Interviewer: Which surface of the target does this antibody Fv cover?

Designer: The target is a probable [Fe-S]-dependent transcriptional repressor from Yersinia pseudotuberculosis. The light chain lies against a helix near its N-terminus, while the heavy chain covers the following loop and nearby strands. Structures and outcomes here are computed, not measured: each effect comes from comparing predicted interfaces.

Interviewer: Here is the target: MASLLQLRDAIALNGSAEASQLSRQLAIPLPLVNAMLEKLTAMGKIERIELDHSGCLTGSCKSCPEGHQHCNTVIYQLKEPHAHQ

And the starting design: VH: EVQLLESGGGLVQPGGSLRLSCAASGFSISNYGMSWVRQAPGKGLEWVSSIVLVRDNTYYADSVKGRFTISRDNSKNTLYLQMNSLRAEDTAVYYCARILGNGYTNDGGLDVWGQGTTVTVSS VL: QAVLTQPASLSASPGASASLTCTLRSGINVGEYVIYWYQQKPGSPPQYLLRYLTDSMKQQGSGVPSRFSGSKDASANAGILLISGLQSEDEADYYCMIDHSNGKVFGGGTKLTVL

Folding the sequences together gives this model.
């Protein structure tokens, strides 16, 4: 059974992760992973970061058709507490 | 075979400048975050700087901010560290290293290391 | 106060086990961090050994023998590198690392001597 802790820990181990990556790594269906990510984000445990690849300058736009000028990657990472910053 | 090879170290006077290079082979630096880590003689490891895949995402240790600039040239598969306003305490072996993971953030272990290049800052 | 503290040295006999600690400072919790471990022999660059978050969330570095393993001691707020079946080639400096405050922080390192 999938758990929120299992998903959070996978993100922590990888540093950051995409939803599709987590779905493959944990063998959890992508719709369920997305729902779990939304819940973890709402709880303040992780943060959602949208990476804008406008103009495809960073080189990973093969999954984005050539006719699109914007290629967005969404990643998740742990939301660290500010204990000593 | 995955390898990193640093070059460009040498002897320089305080206030001087030096540019380090790190040539990668066996993988493309365009797919990974990269770091510089230094080790002063007889001392431990100190992280210096990282560059990740997204534009404008560079990270620096407080001790080098404003003096050092990390960059990469993907066409040459090479990482750089421009070091300005050098101080005696910058004397160290400088290693480049590859960050495990998808390359989008600074988080991750350093799974491949170069042999290091020596920088000596002395008057 | 240092973010990560390691004892400067540790000695153990061939065939025995060594337990190397990496203690996080007060105010940050070892349970929330992936602990990365590196080995460095004299005259050589560091080499990645492993990372540990939990028993179910960990990874051994490529080619690293299974006698190297990670764990944590929550009561001591510490990551642990266990080296079992010590061999003479395990004599080296060992560093822990965490990602903290948008940077990477190393411990001071432990020199392991195999007597």

Numbering is sequential along each chain. Binder residues are marked heavy or light, and all others are the target's. What does heavy Y104P do?

Designer: Predicted binding is weaker. In CDR-H3, heavy Tyr104 rests against Leu51 and Ile75 on the target's strands. Proline keeps only Ile75, the pose shifts, and heavy Asn102 loses a hydrogen bond to Ser16. Proline probably covers this hydrophobic patch less well and may distort the loop. Tyrosine stays.

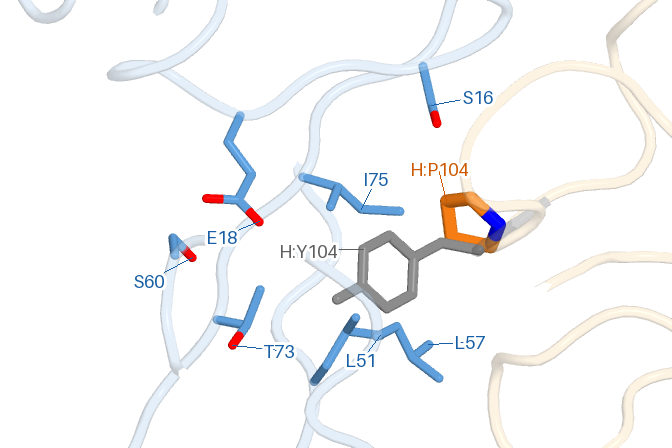
Heavy Y104P, with the old side chain gray, the new one orange and target residues, including Leu51 and Ile75, blue. These views use one predicted model apiece and draw its polar contacts as dashes; only those that persist from model to model count as bonds in the text.

Interviewer: What about light T54S/G103R?

Designer: The pair makes a poorer predicted binder and is dropped. Light position 54, in CDR-L2, only grazes Asp9 with either side chain, and light position 103, in CDR-L3, has no lasting contact. Light Met57 loses Gln6, but the contacts don't reveal which swap is responsible.

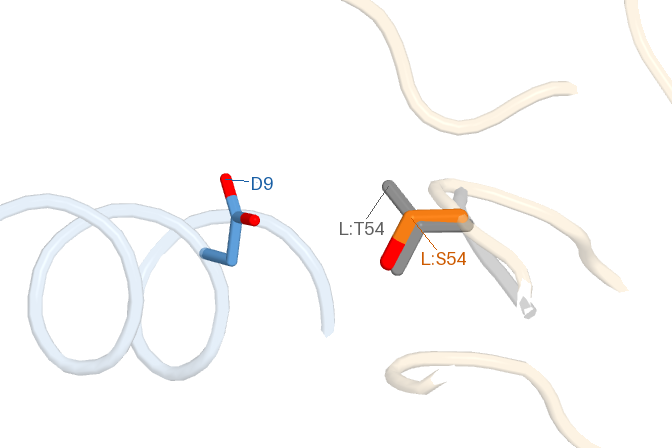
Light T54S beside target Asp9.

Interviewer: And light I28F/L53I?

Designer: The modelled interaction gets stronger, and both swaps enter the working design, the baseline for the next comparison. In CDR-L2, light Leu53 lies against Asp9, whereas isoleucine also reaches Leu13, perhaps because its branching fits the helix better. Light position 28, in CDR-L1, makes no consistent contact either way. The light chain also gains backbone hydrogen bonds to Arg8 and Glu80. Neither swap can take sole credit.

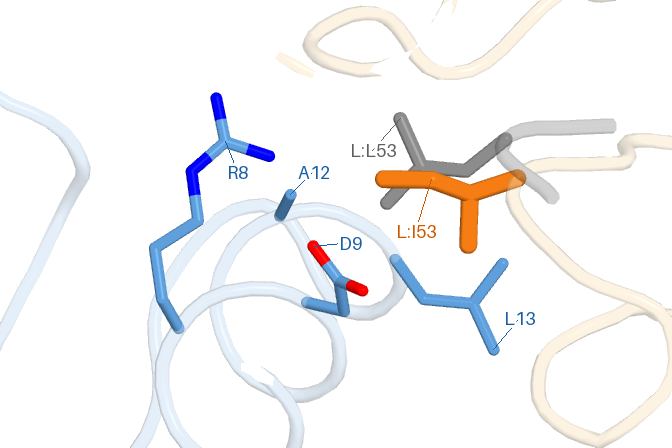
Light L53I with target Arg8, Asp9, Ala12 and Leu13.

Interviewer: How does heavy D107R fare?

Designer: It is predicted to be beneficial and is kept. Heavy Asp107, in CDR-H3, touches Gly15 but puts a negative charge near Glu80. Arginine retains Gly15, meets Gln77, hydrogen-bonds to the Leu78 backbone and forms a salt bridge with Glu80. Either the new contacts or relief from repulsion could explain the gain, which comes even though light Ile53 loses Leu13.

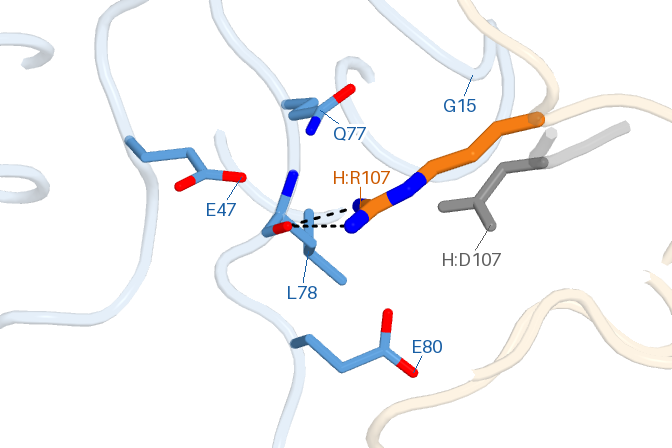
Heavy D107R with target Gly15, Gln77, Leu78 and Glu80.

Interviewer: The next step is heavy R107K/light F28R. What happens?

Designer: Predicted binding is about the same, so neither is adopted. Lysine preserves the Gly15 contact and the Glu80 salt bridge but gives up Gln77 and Leu78. Light Arg28 merely brushes Pro81, His82 and His84 in the target's tail, where phenylalanine has no firm contact at this stage.

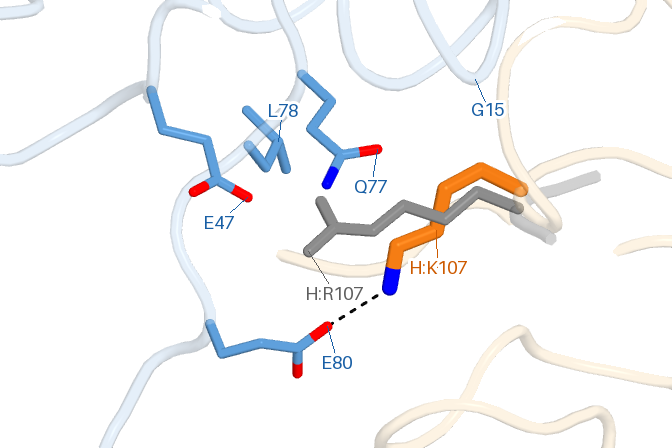
Heavy R107K with target Gly15, Gln77, Leu78 and Glu80.

Interviewer: And heavy R107N?

Designer: That is predicted to be neutral, and arginine stays. Asparagine sits against Gly15 and hydrogen-bonds to its backbone, without reaching Gln77, Leu78 or Glu80. Since an uncharged residue does about as well, the earlier gain probably owes more to removing aspartate than to making a salt bridge.

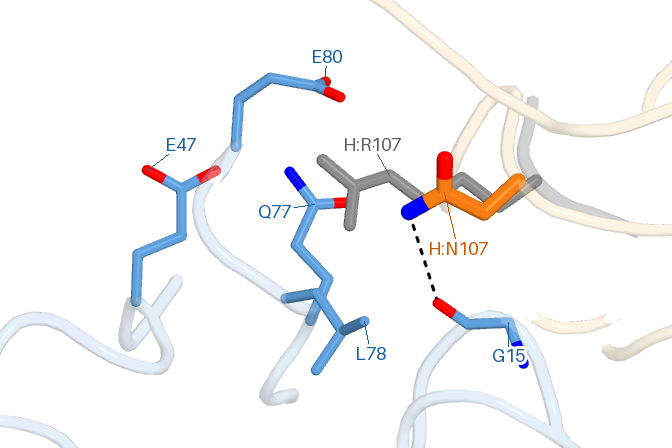
Heavy R107N with target Gly15, Gln77, Leu78 and Glu80.

Interviewer: What comes of light Y33F/V34L?

Designer: The modelled interaction gets much weaker, so this CDR-L1 pair is discarded. Light Phe33 leans on Pro81, which tyrosine only skims, and light Leu34 touches Ala12 and Leu13 as valine does. Heavy Asn102 loses its bond to the Ser16 backbone, and heavy Tyr104 loses Thr73. Leucine's bulk or the missing hydroxyl might matter, but the contacts don't explain so large a drop.

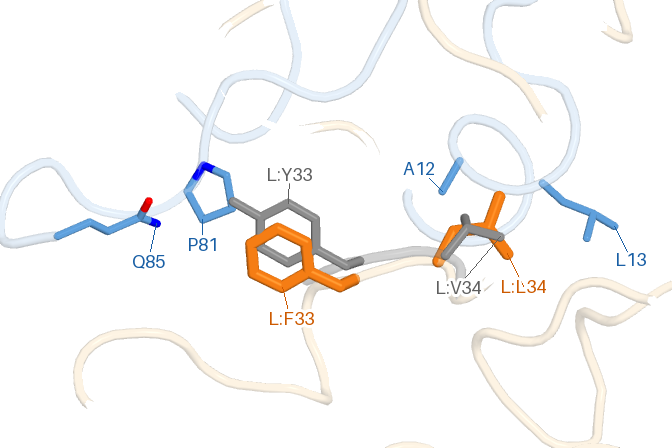
Light Y33F/V34L with target Ala12, Leu13 and Pro81.

Interviewer: Light E32H?

Designer: Predicted binding hardly changes, and glutamate remains. Both side chains rest on Pro81 from CDR-L1, suggesting that this contact needs no negative charge. The heavy chain meanwhile gains contact with Lys62 and loses some with Leu51 and Thr73.

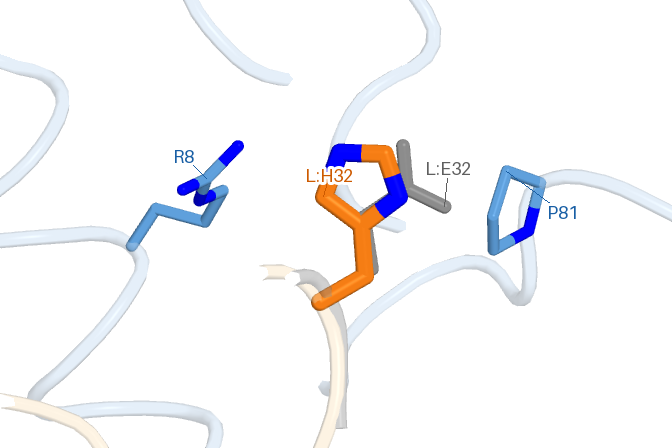
Light E32H with target Arg8 and Pro81.

Interviewer: What does light K58Y do?

Designer: It gives neither a better nor a poorer predicted binder and is left out. Lysine and tyrosine both just graze Leu13, so this CDR-L2 position seems too peripheral for a ring to add much.

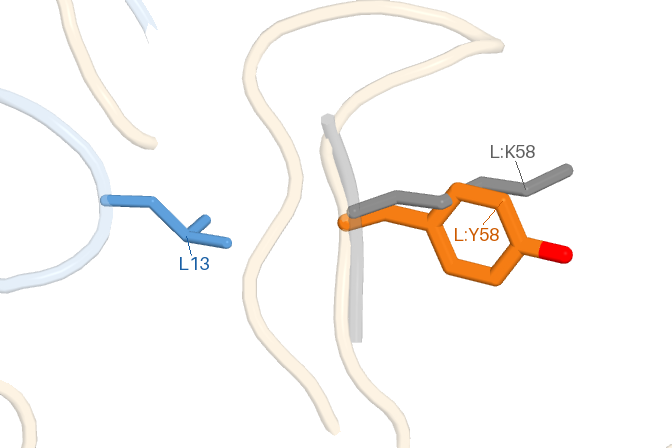
Light K58Y beside target Leu13.

Interviewer: And heavy N106D?

Designer: The modelled interaction stays about level, and asparagine is retained. Neither residue holds a contact with the target. That may be why an acid is tolerated here in CDR-H3, although it is disfavored next door at heavy position 107.

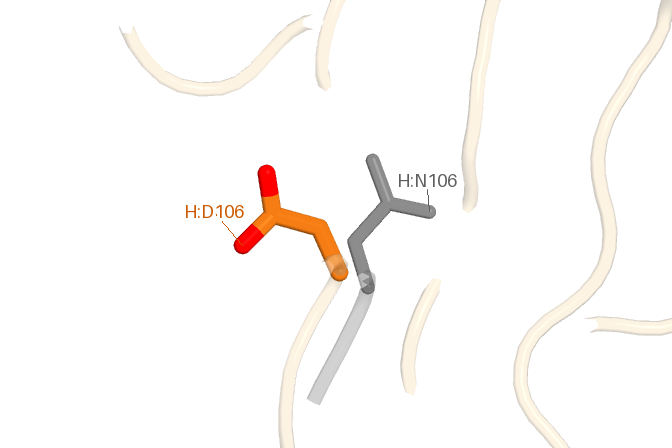
Heavy N106D, with no target residue near enough to draw.

Interviewer: How about heavy V52S/light T54S?

Designer: Predicted binding is stronger, and both join the working design. Light Ser54 hydrogen-bonds to Asp9, which threonine scarcely reaches. Heavy position 52, in CDR-H2, has no stable contact before or after. The new bond is a plausible contributor, but the same serine lacks it when paired with light G103R, where the outcome is poorer. Its value may depend on context, or the heavy swap may help indirectly.

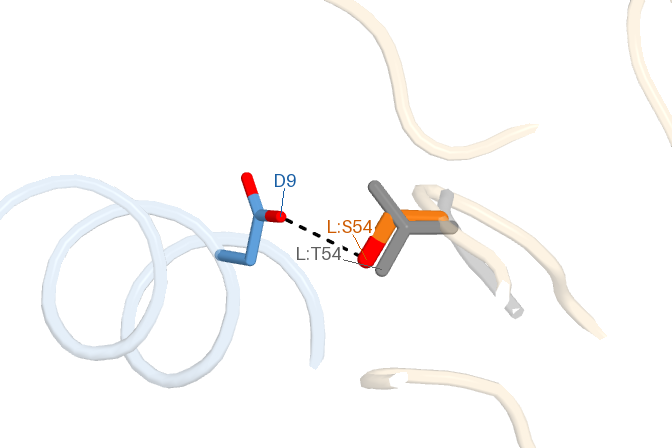
Light T54S beside target Asp9.

Interviewer: What happens with light R51K?

Designer: It is predicted to be neutral, so arginine stays. At this framework position, both residues lie against Leu13 and hydrogen-bond to its backbone. A long side chain ending in a hydrogen-bond donor appears sufficient.

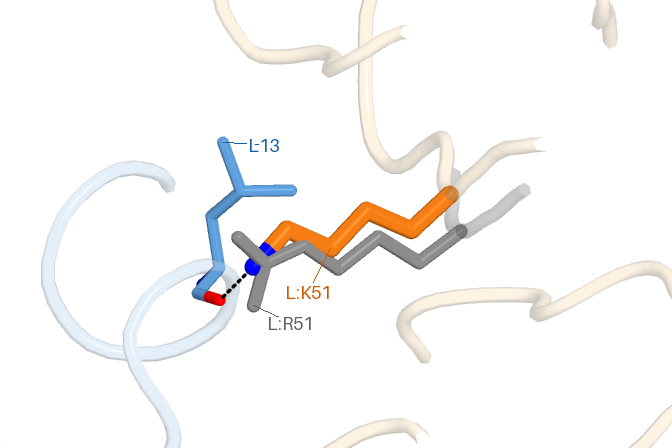
Light R51K beside target Leu13.

Interviewer: And heavy R55G/light G31S?

Designer: Predicted binding is essentially unchanged, and neither is carried forward. Heavy position 55, in CDR-H2, has no persistent contact in either form. Light position 31, in CDR-L1, hydrogen-bonds to Arg8 through its backbone, which serine can do as well as glycine.

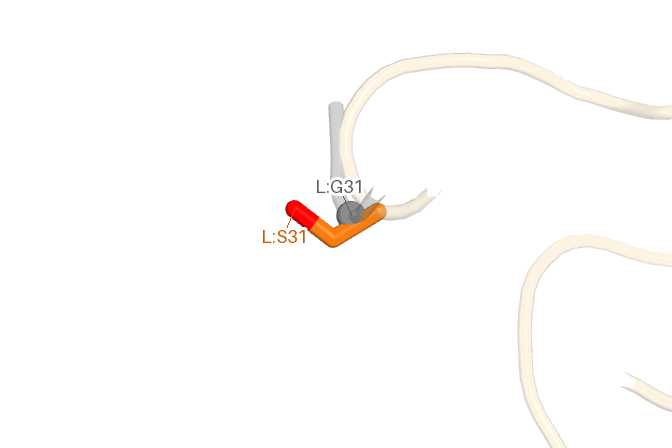
Light G31S, with no target residue drawn.

Interviewer: What about light I53A?

Designer: That makes a far poorer predicted binder, so isoleucine stays. Light Ile53 presses against Asp9, while alanine only skims Asp9 and Leu13. A lone methyl group probably leaves the space against the helix underfilled. Because this is a single swap, it shows that the position itself matters in the model.

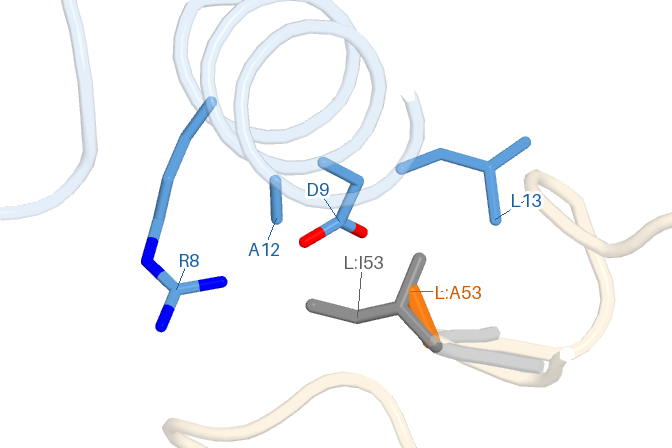
Light I53A with target Arg8, Asp9, Ala12 and Leu13.

Interviewer: How does heavy T105F/R107A turn out?

Designer: The pair is predicted to be deleterious and is dropped. In CDR-H3, heavy Phe105 turns threonine's glancing contacts with Ser16, Ile75 and Gln77 into close ones and adds Ile49. Heavy Ala107 keeps Gly15 but loses Gln77 and the Leu78 backbone bond. The pose shifts, and light Ser54 loses its bond to Asp9. Either swap could be responsible, but added hydrophobic contact does not guarantee a better prediction.

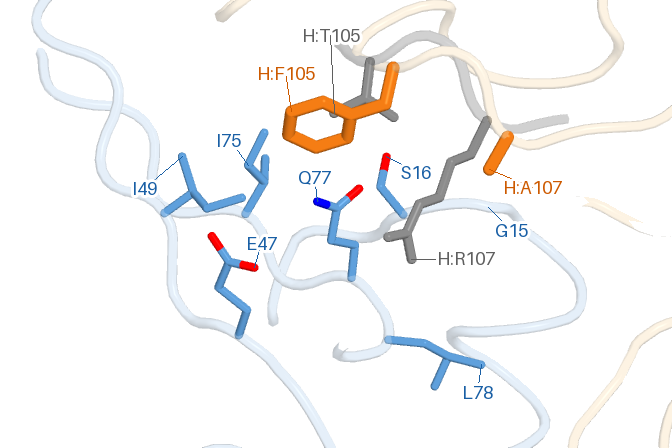
Heavy T105F/R107A with target Gly15, Ser16, Ile49, Ile75, Gln77 and Leu78.

Interviewer: And light E32K/I53Y?

Designer: Predicted binding is much weaker, and neither is kept. Light Lys32 rests on Pro81 as glutamate does. Light Tyr53 extends beyond Asp9 to Ala12 and Leu78, while light Val34 loses Ala12 and light Ser54 loses its Asp9 bond. The ring may crowd its neighbors, though the charge reversal could also contribute.

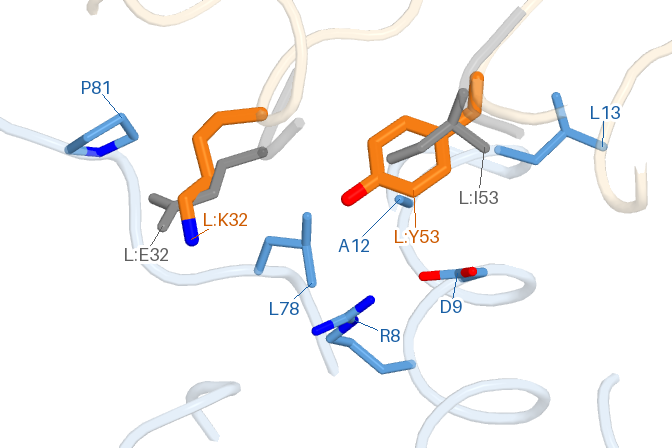
Light E32K/I53Y with target Asp9, Ala12, Leu78 and Pro81.

Interviewer: What does heavy V54N do?

Designer: The modelled interaction is about as strong as before, and valine remains. In CDR-H2, heavy Val54 touches Leu51, whereas asparagine only brushes Asp52. The Leu51 contact seems dispensable, or is offset by gains such as a hydrogen bond from heavy Thr105 to Gln77.

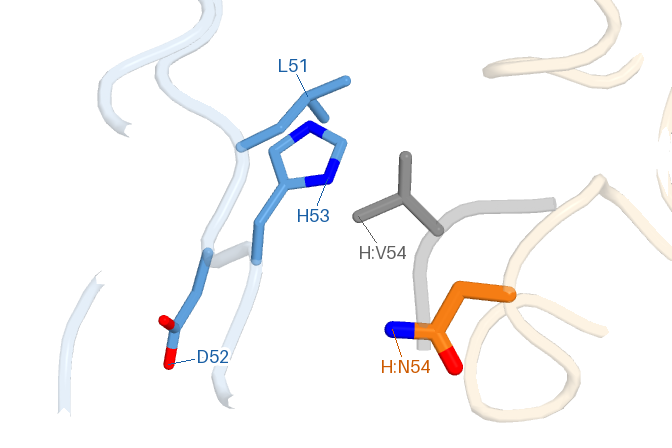
Heavy V54N with target Leu51, Asp52 and His53.

Interviewer: And light I53R?

Designer: The modelled interaction gets weaker, so isoleucine is retained. Arginine keeps the Asp9 contact, adds a salt bridge to it and reaches Ala12, but also brings its positive charge close to Arg8. Repulsion and extra bulk probably outweigh the salt bridge.

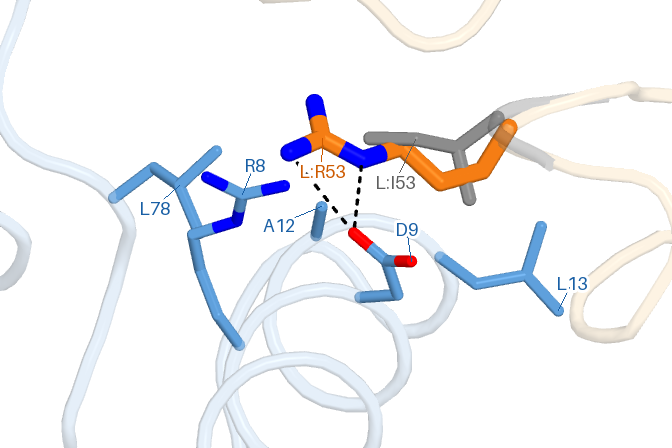
Light I53R with target Arg8, Asp9 and Ala12.

Interviewer: Which design is best overall?

Designer: The one carrying heavy V52S/D107R and light I28F/L53I/T54S. It is a far better predicted binder than the start, with moderate confidence in its modelled interface.

Its sequence is: VH: EVQLLESGGGLVQPGGSLRLSCAASGFSISNYGMSWVRQAPGKGLEWVSSISLVRDNTYYADSVKGRFTISRDNSKNTLYLQMNSLRAEDTAVYYCARILGNGYTNRGGLDVWGQGTTVTVSS VL: QAVLTQPASLSASPGASASLTCTLRSGFNVGEYVIYWYQQKPGSPPQYLLRYISDSMKQQGSGVPSRFSGSKDASANAGILLISGLQSEDEADYYCMIDHSNGKVFGGGTKLTVL

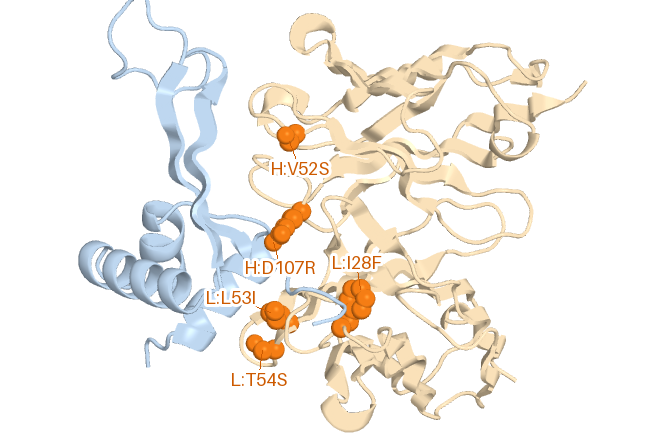
The final complex, with the target pale blue, the binder pale orange and side chains that differ from the start as orange spheres.

Interviewer: So what does this target want from a binder?

Designer: Along the helix, the predictions favor a medium-sized, branched hydrophobic residue at light position 53, with light Ser54 bonding to Asp9. Light Val34 covers Ala12 and Leu13, and arginine or lysine at light position 51 bonds to the Leu13 backbone. Over the strands they favor the ring of heavy Tyr104, with heavy Asn102 nearby at Ser16. Heavy position 107 suits a positive or neutral polar side chain.

They disfavor aspartate at heavy position 107, proline at heavy position 104, and alanine or arginine at light position 53. Light Y33F/V34L, light E32K/I53Y, light T54S/G103R and heavy T105F/R107A are disfavored as pairs, with the share of each swap unresolved.